# Fitting a minibinder to the helices of a DUF465 protein

An aspartate lies in the middle of a helical surface, with an arginine on one side and leucines close by. It belongs to the target, a DUF465 domain-containing protein from Gammaproteobacteria, and it typifies a site where charged and nonpolar side chains are neighbours.

Target sequence: MPLEQHPLSREFPDFHAELKQLHGNDAHFTRLAADYESLDKRIYEVEGGREPLDDLALQGLKQQRVQLKDEIAERLRKANGKGH

Starting minibinder, 93 residues long: MSKQERLERVYEKHMRAFVERAREVGRRYGISPEVVERKREAVRRLLDDLHRKRISRDTFDDELYEVFRDLPPELGGAGLRESFREEIFRILQ

Modelled complex:
């Protein structure tokens, strides 16, 4: 399979309205989303061979991406009202 | 066991895991014992503020994220896991 980036719109297809709303109007969410996208791009460059990184550090980046995605998911659910 | 004692146990459990991860990879990425201790103290202050109702749960979540945001992402999981928040909220509900 080809390597792919994991943009938030692809990862959260059911939350497009919430993504748009929060991105412009919630400073914390905007920062969180930016950190996720930066990290996802970096992982893509490492796995594509364009950035060297040892296995332990790459696993660390991937664990951080999971953590960021989980935090984003929680904020999307709260904005949708399903987290209550 | 008192609510304060239960909160302390959850705090110590999760901070021990953070210290262990930081020790494992921290020398490679420039994380000093002083940085680790400042982060532990920041988490304790946030937890005390939450417990005393000086801050909301939303503020606690936002500030907790900021405590660890400046760490190299290579540490992945060096910050607190989602389970920390779940355990804290269970005690405080």
């Amino acid at each position: 399979m080809p390597l792919e980036q994991h943009p938030l719109s692809r990862e959260f297809p059911d939350f497009h309205a919430e993504l748009k709303q929060l991105h412009g109007n919630d400073a914390h969410f905007t920062r969180l989303a930016a950190d996720y996208e930066s990290l996802d791009k970096r992982i893509y460059e490492v796995e594509g061979g364009r950035e060297p990184l040892d296995d332990l550090a790459l696993q660390g980046l991937k664990q951080q991406r999971v953590q960021l995605k989980d935090e984003i998911a929680e904020r999307l659910r709260k904005a949708n009202g399903k987290g209550h | 066991m008192s609510k304060q004692e239960r909160l302390e146990r959850v705090y110590e459990k999760h901070m021990r895991a953070f210290v262990e991860r930081a020790r494992e990879v921290g020398r490679r990425y420039g994380i000093s014992p002083e940085v680790v201790e400042r982060k532990r103290e920041a988490v304790r202050r946030l937890l005390d503020d939450l417990h005393r109702k000086r801050i909301s749960r939303d503020t606690f979540d936002d500030e907790l994220y900021e405590v660890f945001r400046d760490l190299p992402p290579e540490l992945g999981g060096a910050g607190l896991r989602e389970s920390f928040r779940e355990e804290i909220f269970r005690i405080l509900q």

Every structure and binding outcome here comes from a computed prediction, and none from measurement.

In the starting model that aspartate, D35, accepts a hydrogen bond from Y65 and forms a salt bridge with R69, both on the binder's third helix. The binder's next loop rests P73 and E74 against target L61, while R28 on its first helix pairs with target D54. Each step makes one mutation in the best design so far and is judged against that design.

## The binder's third and fourth helices

The first step, S83G in the binder's fourth helix, is predicted to impair binding. The serine has no steady contact with the target, yet the glycine variant cannot be placed with confidence. The contacts do not explain this, although glycine may loosen the helix. Serine stays.

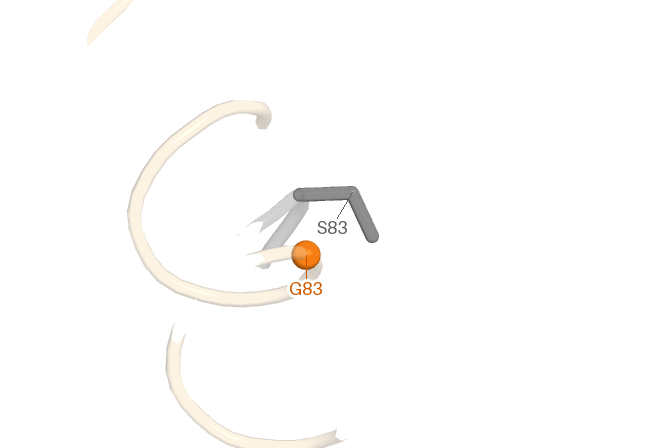
S83G is laid onto the earlier pose, with the old side chain gray and the new one orange; target residues, blue in the close-ups, are too distant to be drawn here. In every panel, a dashed line is a polar contact in that particular model; a bond that most other predictions lack is treated as absent in the text.

D62S, on the third helix, is predicted to improve binding and is carried forward. The aspartate lies against target H28 and forms a salt bridge with target R75, whereas serine keeps only the H28 contact. Elsewhere, the backbone of binder A78 gains a hydrogen bond to target Q64, and binder R85 gains a salt bridge with target E74. The smaller side chain may let the fourth helix settle against the target.

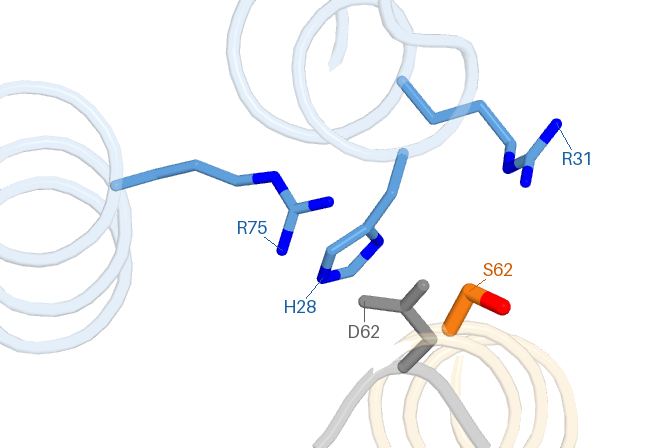
D62S is shown with target H28, R31 and R75.

Y65F, a turn further along the third helix, is predicted to be very harmful. The tyrosine nestles among target H28, R31, L32 and L68 while hydrogen bonding to D35. Phenylalanine keeps the ring but yields no reliable binding arrangement. Since only the hydroxyl is removed, its bond to D35 is probably important.

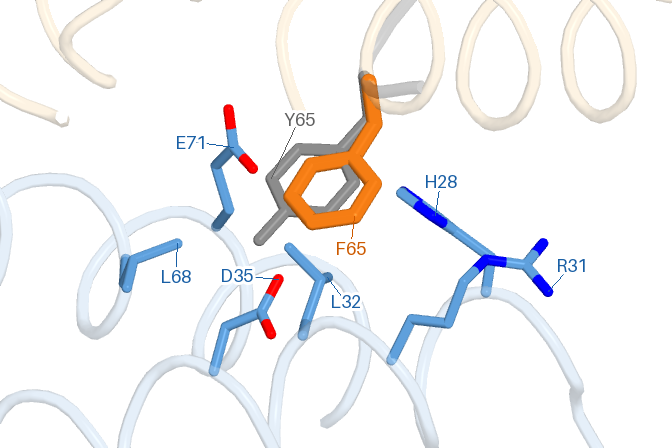
Y65F is laid onto the earlier pose among target H28, R31, L32, D35 and L68.

Y65L is also predicted to impair binding severely, and it leaves the complex uncertain. Leucine is hydrophobic enough to suit the target's leucines, but it supplies neither the flat ring nor the hydroxyl. Nonpolar character alone seems insufficient here, and tyrosine is retained.

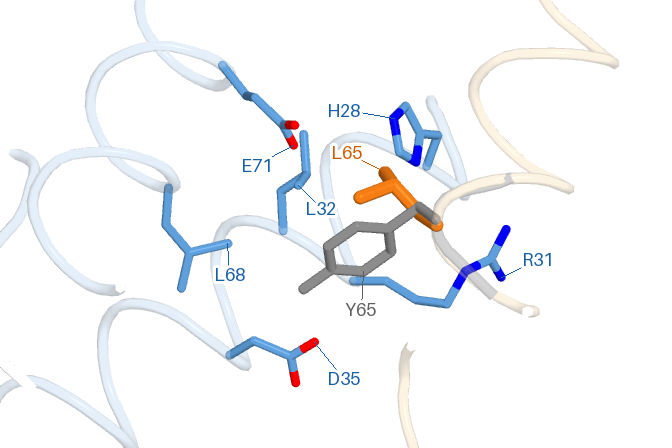
Y65L is overlaid on the earlier pose near target H28, L32, D35 and L68.

A large predicted loss of binding follows D58S, near the start of the third helix. This aspartate pairs with target K78 in the starting design, but in the best design so far it only grazes K78 and R75. With serine, the binder has no dependable placement. Such faint contacts do not explain so large an effect, though longer-range attraction to those positive charges may contribute.

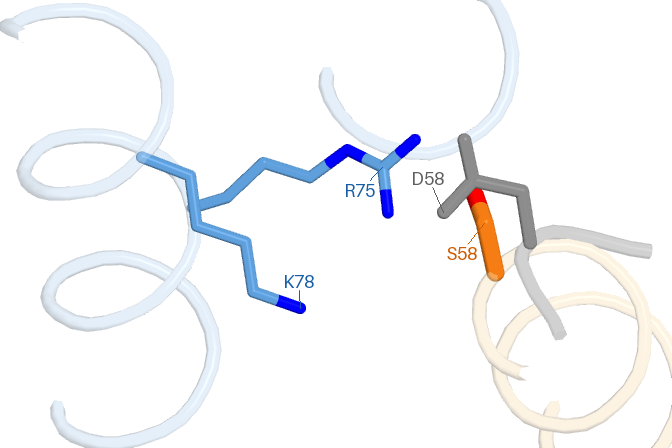
D58S appears beside target R75 and K78.

In the fourth helix, A78R is predicted to be strongly harmful. Alanine sits against target Q67, with its backbone hydrogen bonded to target Q64. The arginine variant has no well-defined fit, perhaps because such a close backbone approach leaves little room for a long side chain.

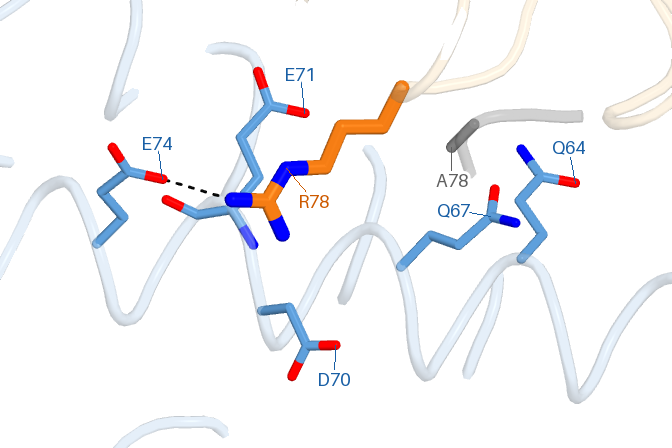
A78R is shown with target Q64, Q67, D70, E71 and E74.

R85M, further along that helix, is predicted to impair binding. Arginine forms a salt bridge with target E74, while methionine finds no lasting partner. A like-charge approach between binder E82 and target E74 also disappears, but that relief apparently does not repay the lost ion pair. Arginine stays.

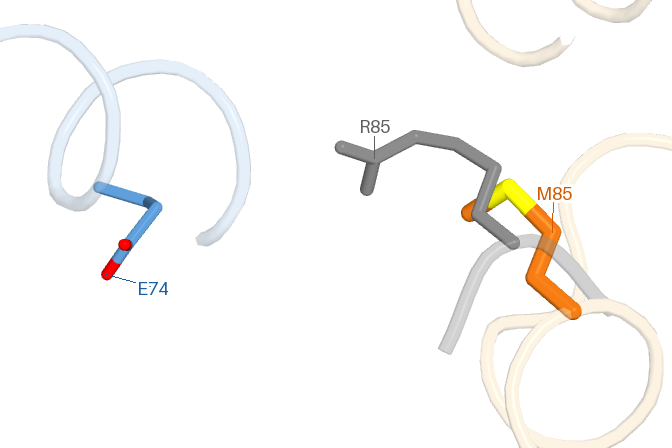
R85M is shown next to target E74.

Back on the third helix, R69E is predicted to impair binding greatly. The arginine lies along target R31 and forms a salt bridge with target D35. Glutamate would face that aspartate with another negative charge, a likely reason why this variant cannot be confidently positioned.

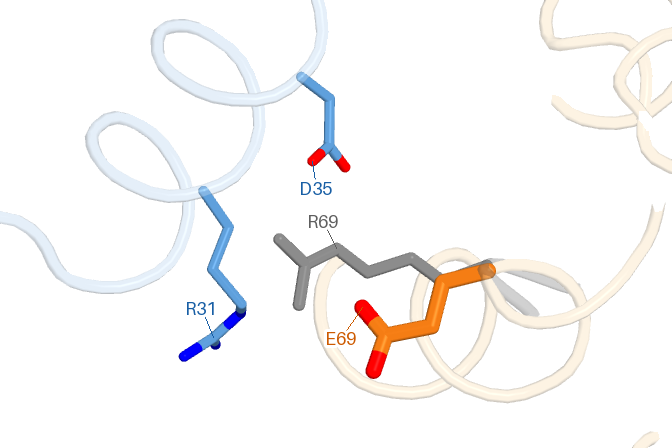
R69E is laid onto the earlier pose beside target R31 and D35.

## The connecting loop and the helix before it

G76H, in the loop joining the binder's third and fourth helices, is predicted to be very harmful. Glycine only brushes target G60, Q63 and Q64, and the histidine variant gives no trustworthy complex. The ring may be too bulky for the gap, or the loop may need a backbone conformation that glycine adopts more easily.

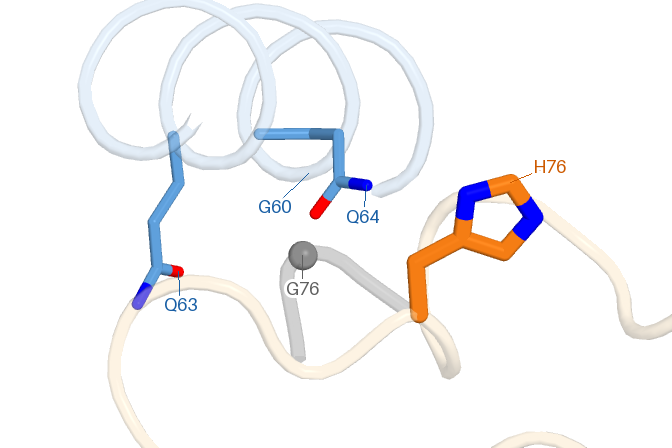
G76H is overlaid on the earlier pose near target G60, Q63 and Q64.

In the same loop, P73V is predicted to impair binding sharply. Proline rests on the nonpolar patch formed by target L39 and L61. Valine is also nonpolar, yet the binder's position becomes uncertain, suggesting that the shape of proline or its restraint of the backbone matters.

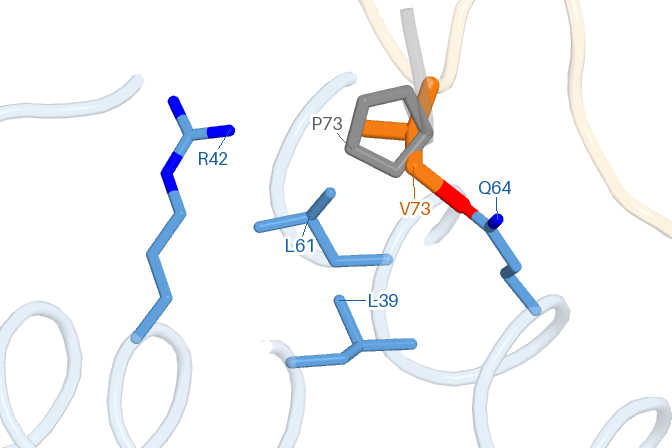
P73V is shown with target L39, R42, L61 and Q64.

The next step, D58N on the third helix, is predicted to be harmful, though less so than serine at that position. Asparagine preserves the aspartate's approximate shape but loses its marginal contact with target R75 and K78. Both replacements remove the negative charge, which supports the inference that it is useful.

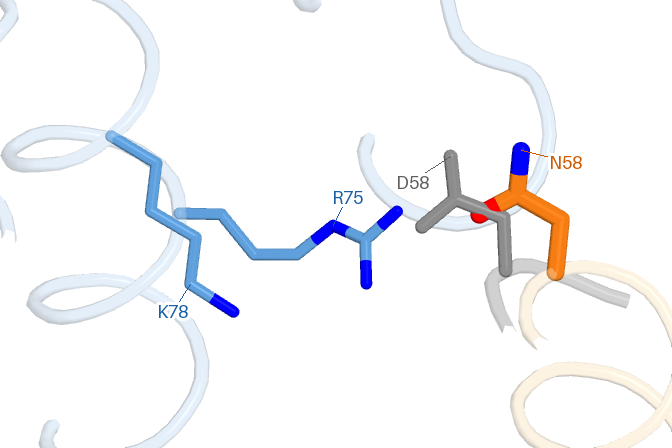
D58N appears with target R75 and K78.

With Y65K, predicted binding is heavily impaired. Lysine could in principle pair with target D35, but no convincing arrangement emerges. Taken with phenylalanine and leucine, it suggests that this position needs the ring's packing and the hydroxyl's hydrogen bond together.

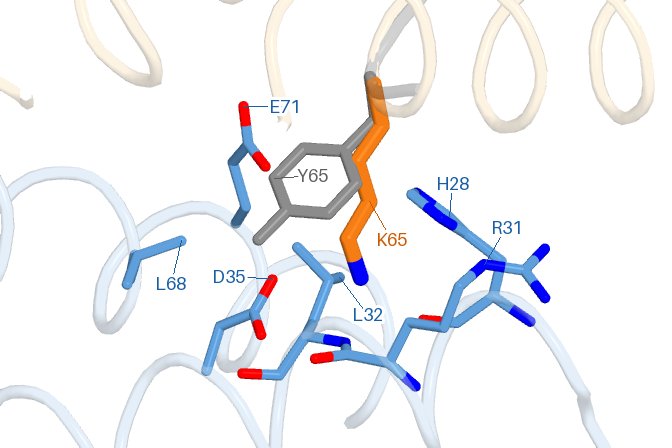
Y65K is laid onto the earlier pose among target H28, L32, D35, L68 and E71.

E74W, in the binder's loop, is predicted to be highly harmful. The glutamate forms a salt bridge with target R42 and lies against target A57 and L61. Tryptophan removes the charge and adds a large, rigid ring, and the model no longer settles on a fit. Either change could be responsible. The best design so far still carries D62S alone.

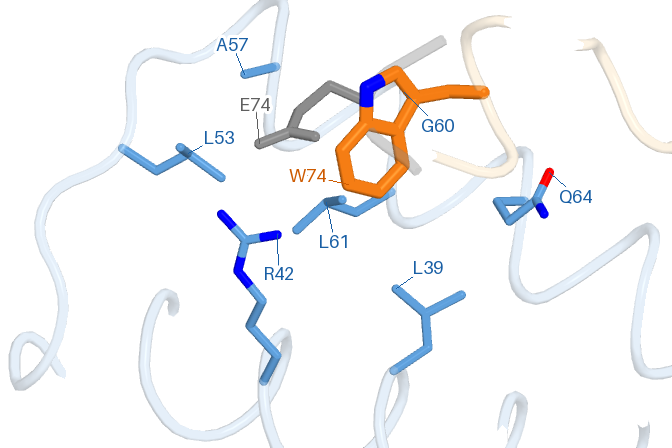
E74W is overlaid on the earlier pose near target L39, R42, A57 and L61.

## The fourth helix opposite target Q64 and E71

E82I, on the binder's fourth helix, is predicted to be helpful and joins the best design so far. The glutamate sits near target E71 and E74, both negative like itself, whereas isoleucine rests against E71 without that repulsion. Binder R85 also gains a salt bridge with target E71, although binder D61 now brings a negative charge near the same residue. Relief of repulsion at position 82, with the new ion pair, plausibly outweighs that cost.

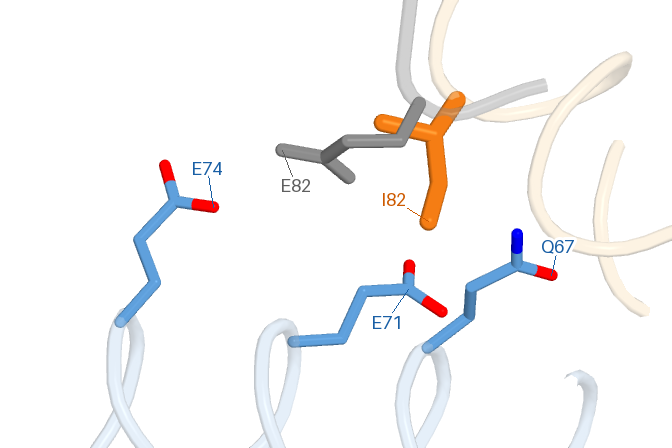
E82I is shown with target Q67, E71 and E74.

A78Q is predicted to impair binding. Glutamine touches target Q64 but gives up alanine's backbone hydrogen bond to it and the contact with target Q67. The backbone of binder G77 also loses its bond to Q64, and binder R85 comes near the like charge of target R75. As with arginine, a longer side chain seems to obstruct the close approach of this helix, so alanine is kept.

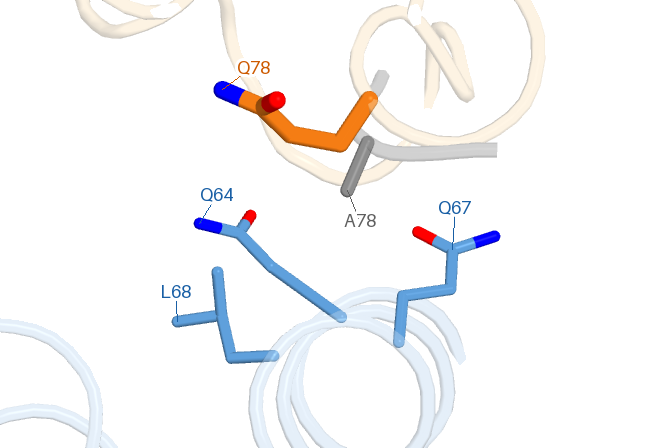
A78Q appears beside target Q64, Q67 and L68.

Predicted binding improves with R81Y, a turn further along, and the mutation is carried forward. Arginine's salt bridge with target E71 gives way to a hydrogen bond from tyrosine to target H28. Binder A78 shifts its packing from target Q67 to L68, binder I82 meets Q67, and binder P73 regains contact with target L39. The benefit may come from this wider adjustment as well as from the new bond.

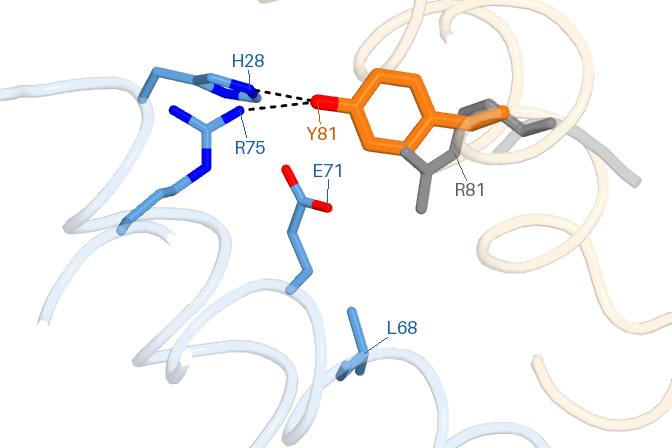
R81Y is shown with target H28, L68, E71 and R75.

## The loop beside target R42

E74L in the binder is predicted to be harmless but brings no clear gain, so glutamate stays. Leucine gives up the salt bridge with target R42 and the contact with L61, lying instead against target L56 and A57. Binder R69 also loses its packing against target D35, as does binder P73 against target L39. The salt bridge therefore seems replaceable by nonpolar contact, which points to bulk as the likelier problem with tryptophan.

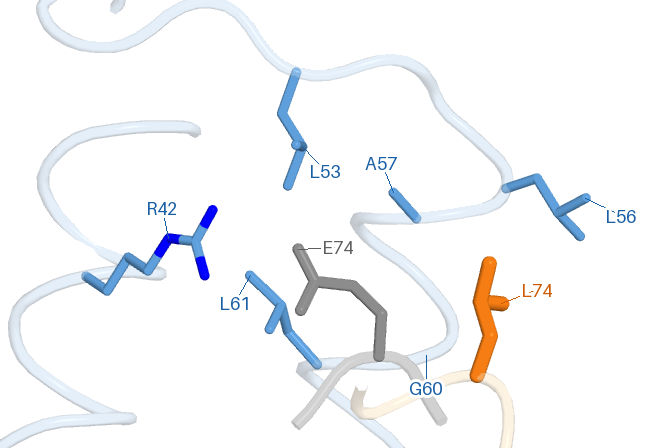
E74L is shown with target R42, L56, A57 and L61.

## The whole interface

The best design overall combines D62S, R81Y and E82I. It is predicted to bind far better than the starting design, and its interface is modelled with confidence.

Final sequence: MSKQERLERVYEKHMRAFVERAREVGRRYGISPEVVERKREAVRRLLDDLHRKRISRDTFDSELYEVFRDLPPELGGAGLYISFREEIFRILQ

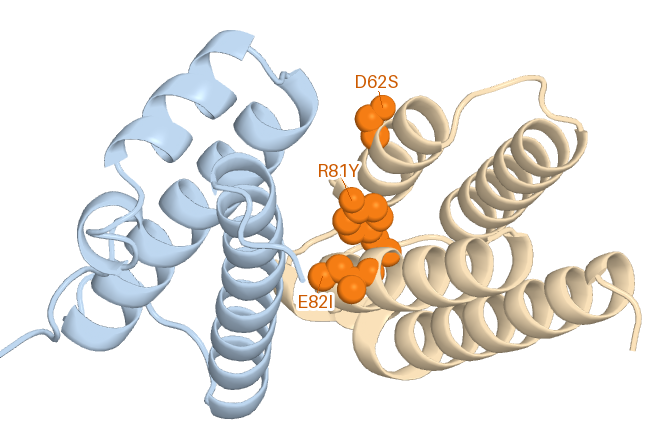
The final complex has the target in pale blue and the binder in pale orange, with the side chains changed by D62S, R81Y and E82I as orange spheres.

The predictions favor a binder built around target D35. Tyrosine at binder position 65 supplies a hydrogen bond to it and a ring for the surrounding surface, while arginine at 69 supplies the opposite charge. Beside target H28, they favor a small serine at 62 and a hydrogen-bonding tyrosine at 81, even though each replaces a salt bridge. Facing the target's acidic E71 and E74, they prefer nonpolar isoleucine to glutamate at 82, along with arginine at 85.

In and just after the binder's loop, the predictions favor proline at 73 against target L39 and L61, glycine at 76, and alanine at 78, where the backbone hydrogen bonds to target Q64. Binder position 74 accepts either glutamate or leucine. The changes they advise against are bulky side chains at 76 and 78, tryptophan at 74, replacement of Y65 and charge reversal at 69. They also favor keeping binder D58 and S83, which appear to matter despite having little or no direct contact with the target.